# Antibody binding to a Methanosarcinales Roadblock/LAMTOR2 domain protein

The binder covers a surface where the two ends of this Roadblock/LAMTOR2 domain-containing protein meet. The N-terminal helix lies on one side and the C-terminal helix on the other, with hydrophobic strand and loop residues nearby. The binder is an antibody Fv, and residues are numbered sequentially along each chain.

Target sequence: MTTMNALNQTLSDLHVRAAIEASAIVSRNGVLITANAPKDASLFAAMAATMLGAAEITAEGLHRKVPDRMIVESRYGRLIVTGAGRKMLLATLINPNTNLGMVLVEIEKTTENIVNIVERIRKLN

Starting design: VH: EVQLQQSGAELVKPGASVKLSCKASGYSIDRLIIYWVKQRPGQGPEWIGEIIPVLDVEKFNEKFKSKATLTVDKSSSTAYIQLSSLTSEDSAVYYCSSNPIDKGEFIPFAYWGQGTTLTVSS VL: DVVMTQTPKFLLVSAGDRVTITCKASQSVSKYLAWYQQKPGQSPKLLIYYASKRFTGVPDRFTGSGYGTDFTFTISAVQAEDLAVYFCQQTFKDPLTFGGGTKLEIK

Co-folded model of the target and the binder:
């Protein structure tokens, strides 16, 4: 399976296992890598990278460690941004009725798979 | 539109190395995937490998893994292939090809450079 | 490796003829098959992707169909400018393999 197909498949698998409205794999500088979303995936990616970047700056200003994830919670849904290795982020959007604990478990599995896909490629080179 | 401009023809001796370039314009190279393809006369193309600059990873056809090295210089928006230990079997036209990864439908090998002819002659 | 077997290797036809080229994959590649045109002295040009979708600017006389292992490329009414070599390629599984090509000549 090609690298891009494998990364896209991790999002498809996540959507099968959890009630996800949208998801994207994004570089930490805001480049969309791949998405499973109805539209505006590039804007979604840029927003996710900006939000995690702001959280990193805030933690640094408070002399705290860089956060592993960011959750924006509202009555209309949740946006979850999670690190996937040093260069990538996984962004997910879930509706307010979705069980957060179950989704976080599936997100963690997905980020591990994303890292393994990229790390396996580097080992083979 | 993505445009790919490749370096000029090369004539080299067996055993040498050569580095061929592919300059991307019209789109940020950090948002592209870059493929390299070898084509000998009268034969179908062969995929050498690809590089995804934003991920800092490259992937090779096993046939070419010890022959080719793929790199990108983001500051000059240029991708490179280095071919080592050249033999007459390496004489071919080498193409770069590309597509955006972050816009619209993912369409592999959508855009092609003009090709670089490599001749390995004793 | 997925072996792409392309037939025929050569076609000599008249302008206006219907041309059909087939590509068989040694294992399923789902819809992930592309067709390219390479005119003499030029680089390949993408015509069809995902088995049946025409790339931007490609005339509607060029069509593709198929799924899995058996794929067909058709030119409904050949024009003189269609003189080229045509290749299929699977984009499903590494290494990304091409067919051997079909040389199309016009009488």
């Amino acid at each position: 399976m090609t690298t891009m197909n494998a990364l896209n498949q991790t999002l498809s698998d996540l959507h099968v296992r959890a009630a996800i409205e949208a998801s994207a794999i994004v570089s930490r500088n805001g480049v969309l890598i791949t998405a499973n979303a109805p539209k505006d995936a590039s804007l979604f990616a840029a927003m996710a990278a900006t939000m995690l970047g702001a959280a990193e700056i805030t933690a640094e200003g408070l002399h705290r460690k860089v956060p592993d994830r960011m959750i924006v919670e509202s009555r209309y849904g949740r946006l979850i941004v999670t690190g996937a290795g040093r260069k990538m982020l996984l962004a997910t959007l879930i509706n307010p009725n979705t069980n957060l604990g179950m989704v976080l478990v599936e997100i963690e599995k997905t980020t591990e798979n994303i890292v393994n896909i990229v790390e396996r490629i580097r080992k083979l080179n | 539109e993505v445009q790919l401009q490749q370096s000029g023809a090369e004539l080299v001796k067996p055993g040498a190395s050569v580095k061929l370039s592919c300059k991307a314009s019209g789109y940020s190279i950090d948002r592209l995937i870059i493929y390299w393809v070898k084509q000998r006369p009268g034969q179908g193309p062969e995929w050498i490998g690809e590089i995804i600059p934003v991920l800092d990873v490259e992937k090779f056809n096993e046939k070419f893994k010890s022959k080719a090295t793929l790199t990108v210089d983001k500051s000059s928006s240029t991708a490179y292939i280095q071919l080592s230990s050249l033999t007459s079997e390496d004489s071919a036209v080498y193409y770069c090809s590309s597509n955006p990864i972050d816009k619209g439908e993912f369409i592999p090998f959508a855009y092609w450079g003009q090709g670089t002819t490599l001749t390995v002659s004793s | 490796d997925v072996v792409m077997t392309q037939t025929p290797k050569f076609l000599l036809v008249s302008a206006g003829d219907r041309v059909t080229i087939t590509c068989k994959a040694s294992q399923s590649v789902s819809k992930y098959l592309a067709w390219y045109q390479q005119k003499p002295g030029q680089s390949p040009k993408l015509l069809i992707y995902y088995a049946s979708k025409r790339f931007t600017g490609v005339p509607d006389r060029f069509t593709g169909s198929g799924y899995g292992t058996d794929f067909t490329f058709t030119i409904s009414a050949v024009q003189a400018e269609d003189l080229a070599v045509y290749f299929c390629q699977q984009t499903f599984k590494d290494p990304l393999t091409f067919g051997g090509g079909t040389k199309l000549e016009i009488k």

All structures and effects described here come from prediction, with no binding measured. Each trial is compared with the incumbent, the best design up to that point.

## CDR-H2 and the surface between the helices

Trial 1 makes the replacement heavy L55F, and predicted affinity decreases sharply. Heavy Leu55 rests against target Met88 and forms a backbone hydrogen bond to target Arg122. With phenylalanine, the model cannot place the binder reliably. A rigid aromatic ring is probably too bulky for the space that leucine fills.

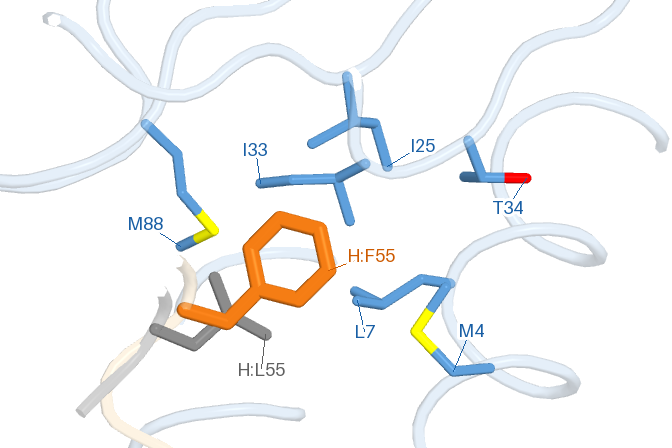
Heavy L55F, laid onto the earlier design's pose near target Met4, Ile33 and Met88, with the old side chain gray, the new one orange and target residues blue. In every panel, a dashed line is a polar contact in that particular model; a bond that most other predictions lack is treated as absent in the text.

Trial 2, heavy I52M + L55V, is expected to hurt badly. Heavy Ile52 lies against target Thr3 and Met4, and the variant has no dependable binding geometry. Valine may fall short of target Met88, while methionine trades a compact branch for a flexible chain. Either could be responsible.

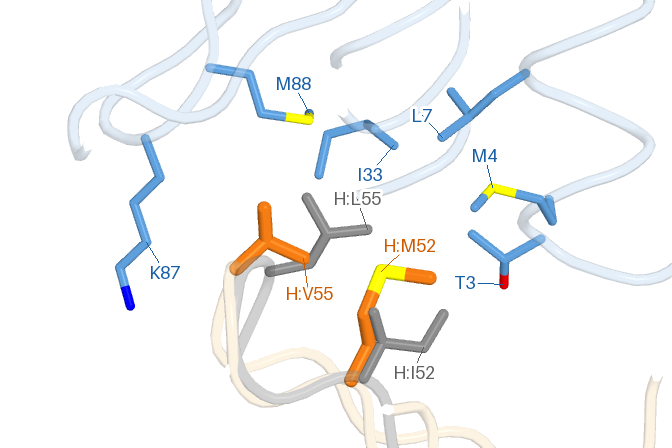
Heavy I52M + L55V, with target Thr3, Met4, Ile33 and Met88.

With heavy V57I in trial 3, predicted affinity is essentially unchanged. Isoleucine touches target Ile121 and Arg122 just as valine does, so the C-terminal helix seems to accept the extra carbon without rewarding it. Nearby, heavy Lys59 swaps its hydrogen bond from the backbone of target Met1 to Thr3. The starting design remains the incumbent.

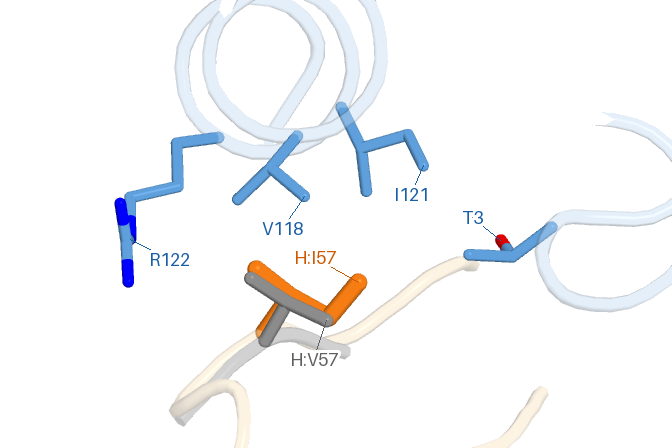
Heavy V57I beside target Thr3, Val118, Ile121 and Arg122.

## The N-terminal segment and the neighboring strand

Trial 4 introduces light T91N, which brings a large decrease in predicted affinity. Light Thr91, in CDR-L3, only grazes target Thr2 and Asn5, yet the asparagine variant has no trustworthy pose. Such faint contacts do not explain the loss, though threonine may help shape the loop.

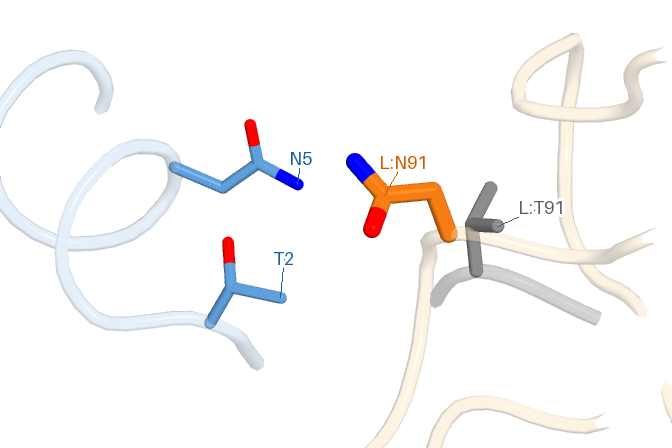
Light T91N near target Thr2 and Asn5.

Heavy D102G, in trial 5, is expected to hurt. Heavy Asp102, in CDR-H3, leans on target Leu32 and makes a backbone hydrogen bond to target Ser42. Glycine removes the side chain and loosens the backbone, and in this design the binder's placement becomes uncertain. The loop may have too little else to steady it.

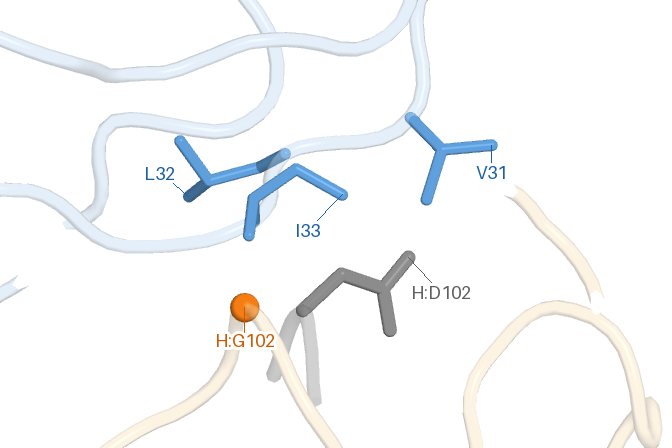
Heavy D102G beside target Val31, Leu32 and Ile33.

Trial 6 combines light T91K + K93M, and predicted affinity falls steeply. Both original residues sit at the fringe, light Thr91 near target Thr2 and Asn5, and light Lys93 near target Met1 and Thr2. No reliable complex emerges. The result fits a preference for threonine at light 91, but the two replacements cannot be separated.

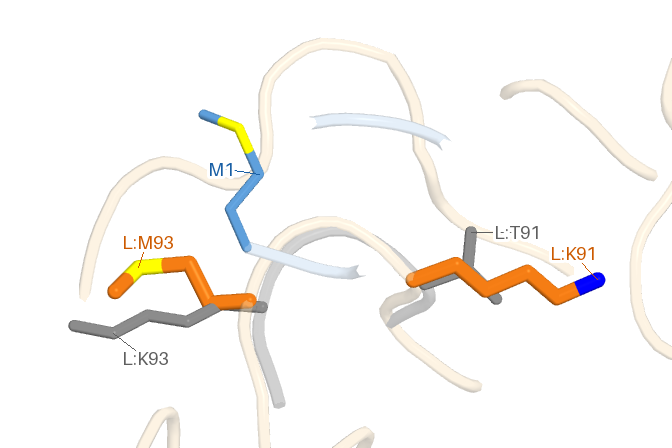
Light T91K + K93M near target Met1.

In trial 7, heavy I52L is expected to hurt severely. Leucine has the same size and much the same hydrophobicity as isoleucine, but the fit against target Thr3 and Met4 gives way to an uncertain pose. Shape probably matters here: isoleucine branches next to the backbone, whereas leucine and the methionine of trial 2 do not.

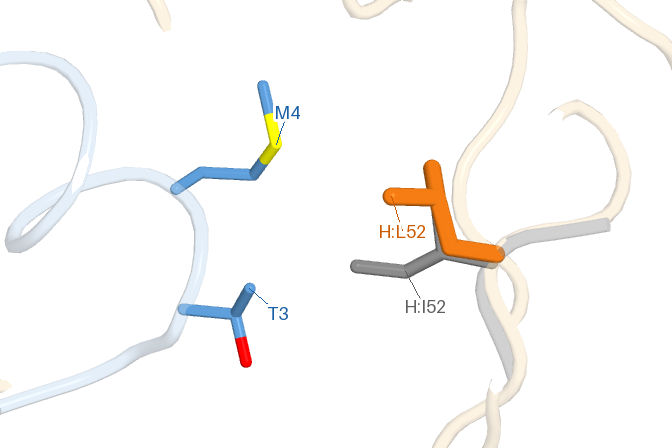
Heavy I52L against target Thr3 and Met4.

For heavy D102Y + light F92L in trial 8, predicted affinity decreases. Tyrosine puts a large ring where aspartate meets target Leu32, and leucine replaces a ring that brushes target Met1, Thr2 and Asn5. The model does not settle on an arrangement. Crowding at heavy 102 is plausible but not isolated. The starting design is still the incumbent.

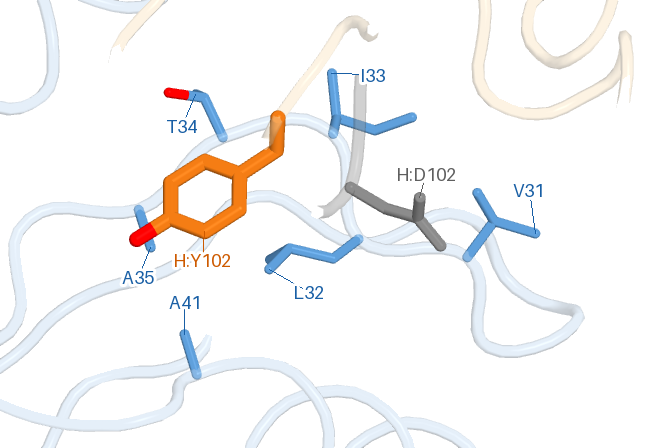
Heavy D102Y, from the pair with light F92L, near target Val31, Leu32, Ile33 and Ala41.

## The patch around target Met4 and Ile33

Trial 9 pairs heavy V57I + I101L, and predicted affinity increases. Heavy Ile57 keeps the contacts with target Ile121 and Arg122, and heavy Leu101 stays on target Met4, which now also meets heavy Ile33. Since V57I alone is neutral, the gain probably comes from Leu101, alone or together with Ile57. Its more distant branch may let hydrophobic side chains close around the methionine. Both replacements enter the incumbent.

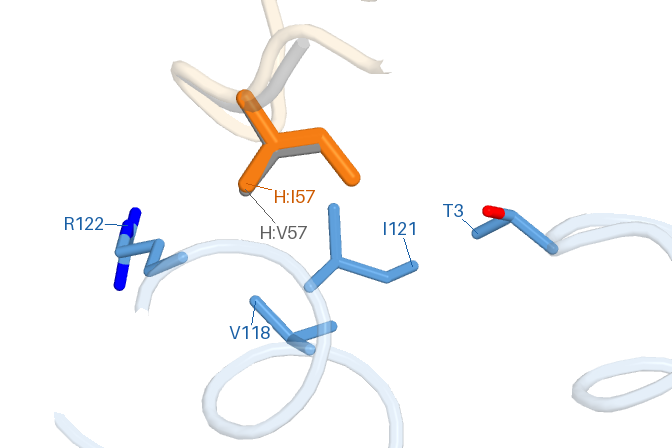
Heavy V57I, from the pair with heavy I101L, beside target Val118, Ile121 and Arg122.

Heavy L101I + light F92L, in trial 10, is expected to hurt considerably. In the incumbent, heavy Leu101 contacts target Met4, and light Phe92 shares a backbone hydrogen bond with target Thr2. The variant cannot be positioned with confidence. Undoing the leucine at heavy 101 may contribute, but light F92L now features in two losing pairs and could share the blame.

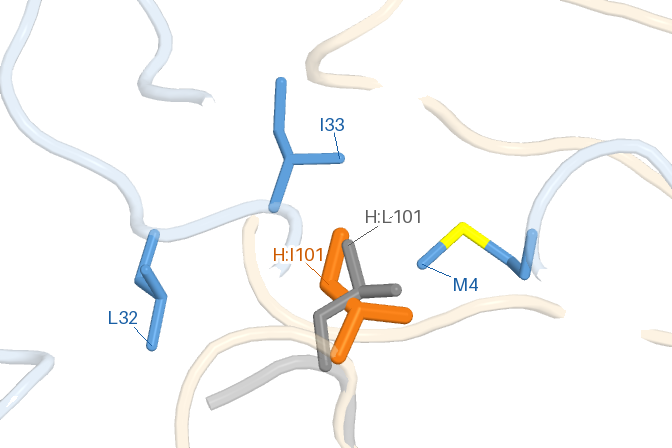
Heavy L101I, from the pair with light F92L, laid onto the earlier design's pose near target Met4, Leu32 and Ile33.

Trial 11 tests heavy I33L + light L96V, with a large drop in predicted affinity. Heavy Ile33 sits against target Met4, while light Leu96 has only a glancing contact with target Thr2. The resulting pose is unreliable. Altered packing around the methionine or a disturbed junction between heavy and light chains could each account for it.

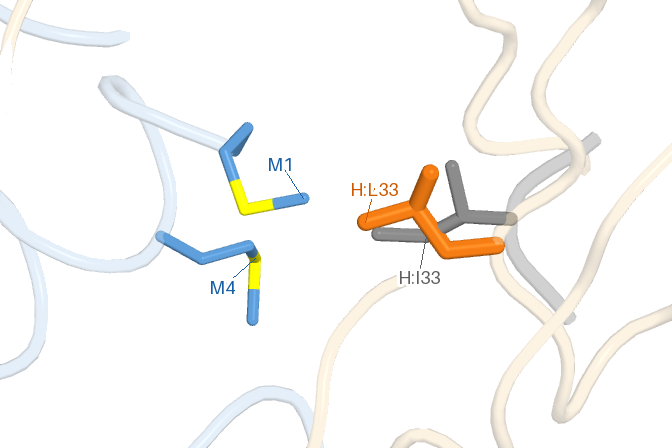
Heavy I33L, from the pair with light L96V, near target Met1 and Met4.

Trial 12 applies heavy D102G to the current incumbent, where it is expected to help. The contacts of aspartate with target Leu32 and Ser42 give way to a hydrogen bond between the glycine backbone and that of target Ile33. Heavy Leu101 now reaches target Ile33 too, and light Tyr32 meets target Asn5. In exchange, heavy Ile33 leaves target Met4 and heavy Ile57 leaves target Ile121.

Glycine probably lets the loop lie close against the strand. The only differences from trial 5 are heavy Ile57 and Leu101, and the adjacent leucine is the likelier reason for the reversal. D102G is carried forward.

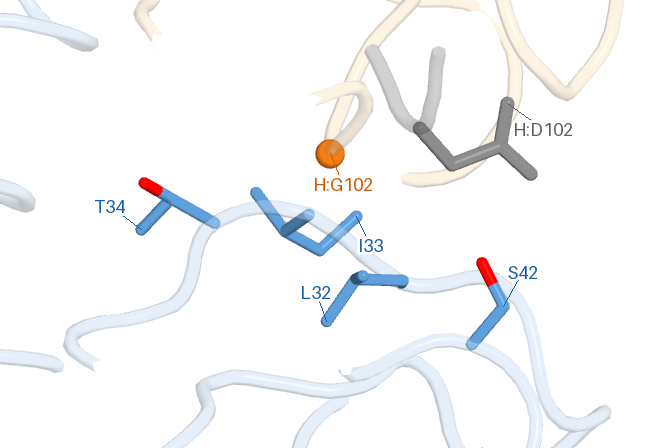
Heavy D102G beside target Leu32, Ile33, Thr34 and Ser42.

## The two termini of the target

Trial 13, heavy E58A + light F92N, increases predicted affinity. Heavy Ala58 keeps the backbone hydrogen bond to target Asn125, so the glutamate side chain is not needed for it. Next door, heavy Ile57 regains target Ile121 and adds Val118. Light Asn92 loses the backbone bond to target Thr2 and only skims the N-terminus, while light Tyr32 and Thr91 lose their contacts with target Asn5.

The binder appears to settle toward the C-terminal helix, perhaps helped by losing a negative charge near the target's terminal carboxylate. Neither replacement is tested alone, and both join the incumbent.

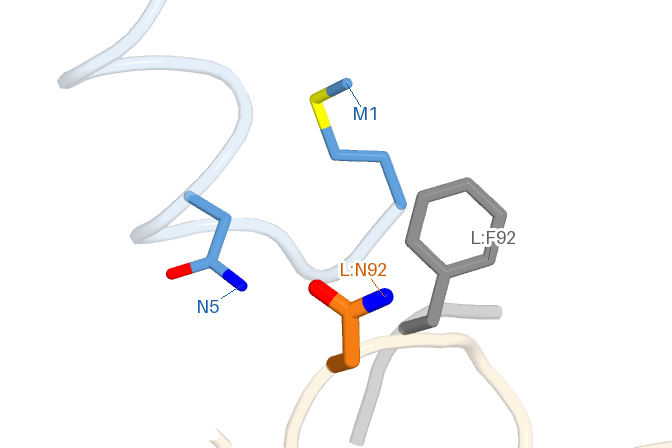
Light F92N, from the pair with heavy E58A, near target Met1 and Asn5.

Light N92Y in trial 14 leaves predicted affinity about level. Like asparagine, tyrosine makes only passing contact with target Met1, Thr2 and Asn5. That such different side chains perform alike suggests the position contributes little in this design. The incumbent keeps Asn92.

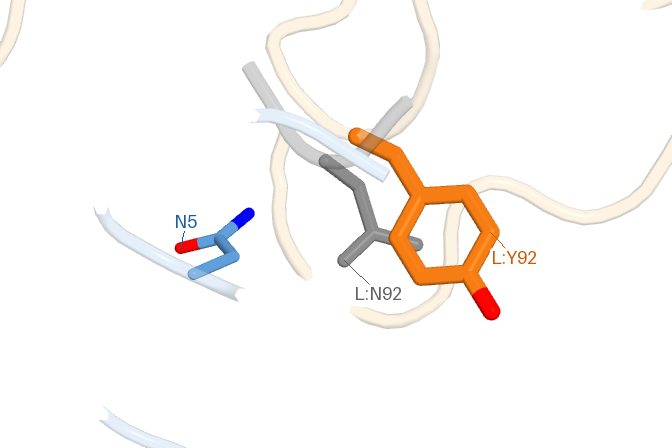
Light N92Y near target Asn5.

Trial 15 makes heavy A58Q, which is expected to hurt. Glutamine loses the backbone hydrogen bond to target Asn125 and sits only loosely by that residue and Ile121. The backbone bond of heavy Leu55 moves from target Arg122 to Lys87, and heavy Arg31 leaves target Val31. Light Tyr32 and Thr91 recover their contacts with target Asn5, apparently without compensating. Size alone is an incomplete explanation, because the similarly long glutamate keeps the Asn125 bond in earlier designs. Ala58 stays.

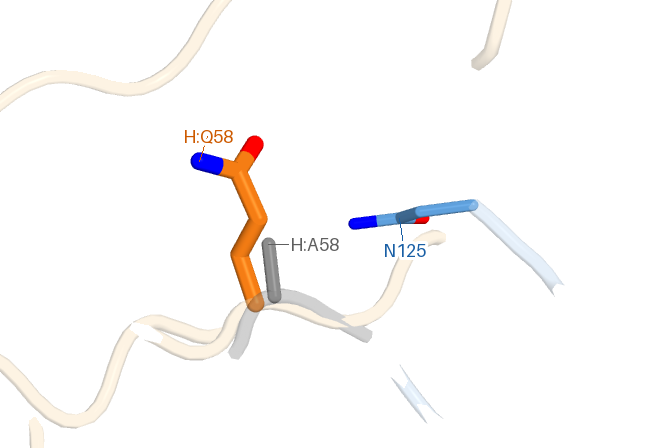
Heavy A58Q beside target Asn125.

## The whole interface

The best design overall is that of trial 13, carrying heavy V57I + E58A + I101L + D102G and light F92N. Its predicted affinity is far higher than that of the start, and its interface is modelled with confidence.

Final design: VH: EVQLQQSGAELVKPGASVKLSCKASGYSIDRLIIYWVKQRPGQGPEWIGEIIPVLDIAKFNEKFKSKATLTVDKSSSTAYIQLSSLTSEDSAVYYCSSNPLGKGEFIPFAYWGQGTTLTVSS VL: DVVMTQTPKFLLVSAGDRVTITCKASQSVSKYLAWYQQKPGQSPKLLIYYASKRFTGVPDRFTGSGYGTDFTFTISAVQAEDLAVYFCQQTNKDPLTFGGGTKLEIK

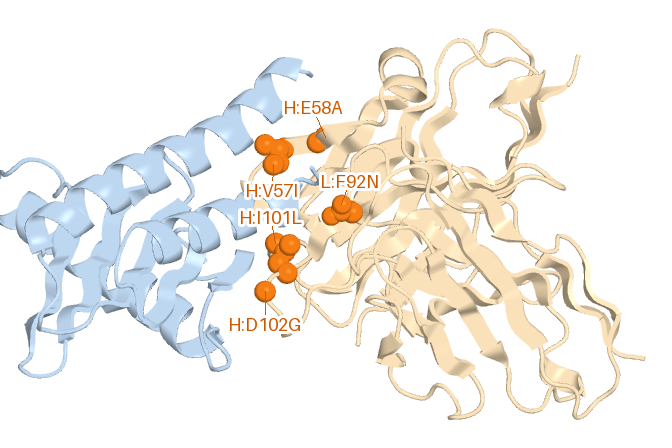
The final complex, with the target pale blue, the binder pale orange and side chains that differ from the start as orange spheres.

The predictions favor closely fitted aliphatic side chains on heavy CDR-H2 and CDR-H3. That means isoleucine at heavy 52 against target Thr3, leucine at heavy 55 against target Ile33 and Met88, and leucine at heavy 101 against target Met4 and Ile33. Valine or isoleucine suits heavy 57 on the C-terminal helix. Heavy Phe106 adds packing on target Met4, and heavy Arg31 and Val54 cover target Val31.

Polar anchoring comes largely from the backbone. Glycine at heavy 102 bonds to target Ile33 and is favored only with heavy Ile57 and Leu101 present. Alanine at heavy 58 preserves the bond to target Asn125, while the side chains of heavy Glu50 and Lys59 bond to target Thr3.

The predictions argue against phenylalanine at heavy 55, leucine at heavy 52, glutamine at heavy 58 and asparagine at light 91. Light 92 accepts asparagine or tyrosine, although leucine there appears only in losing pairs.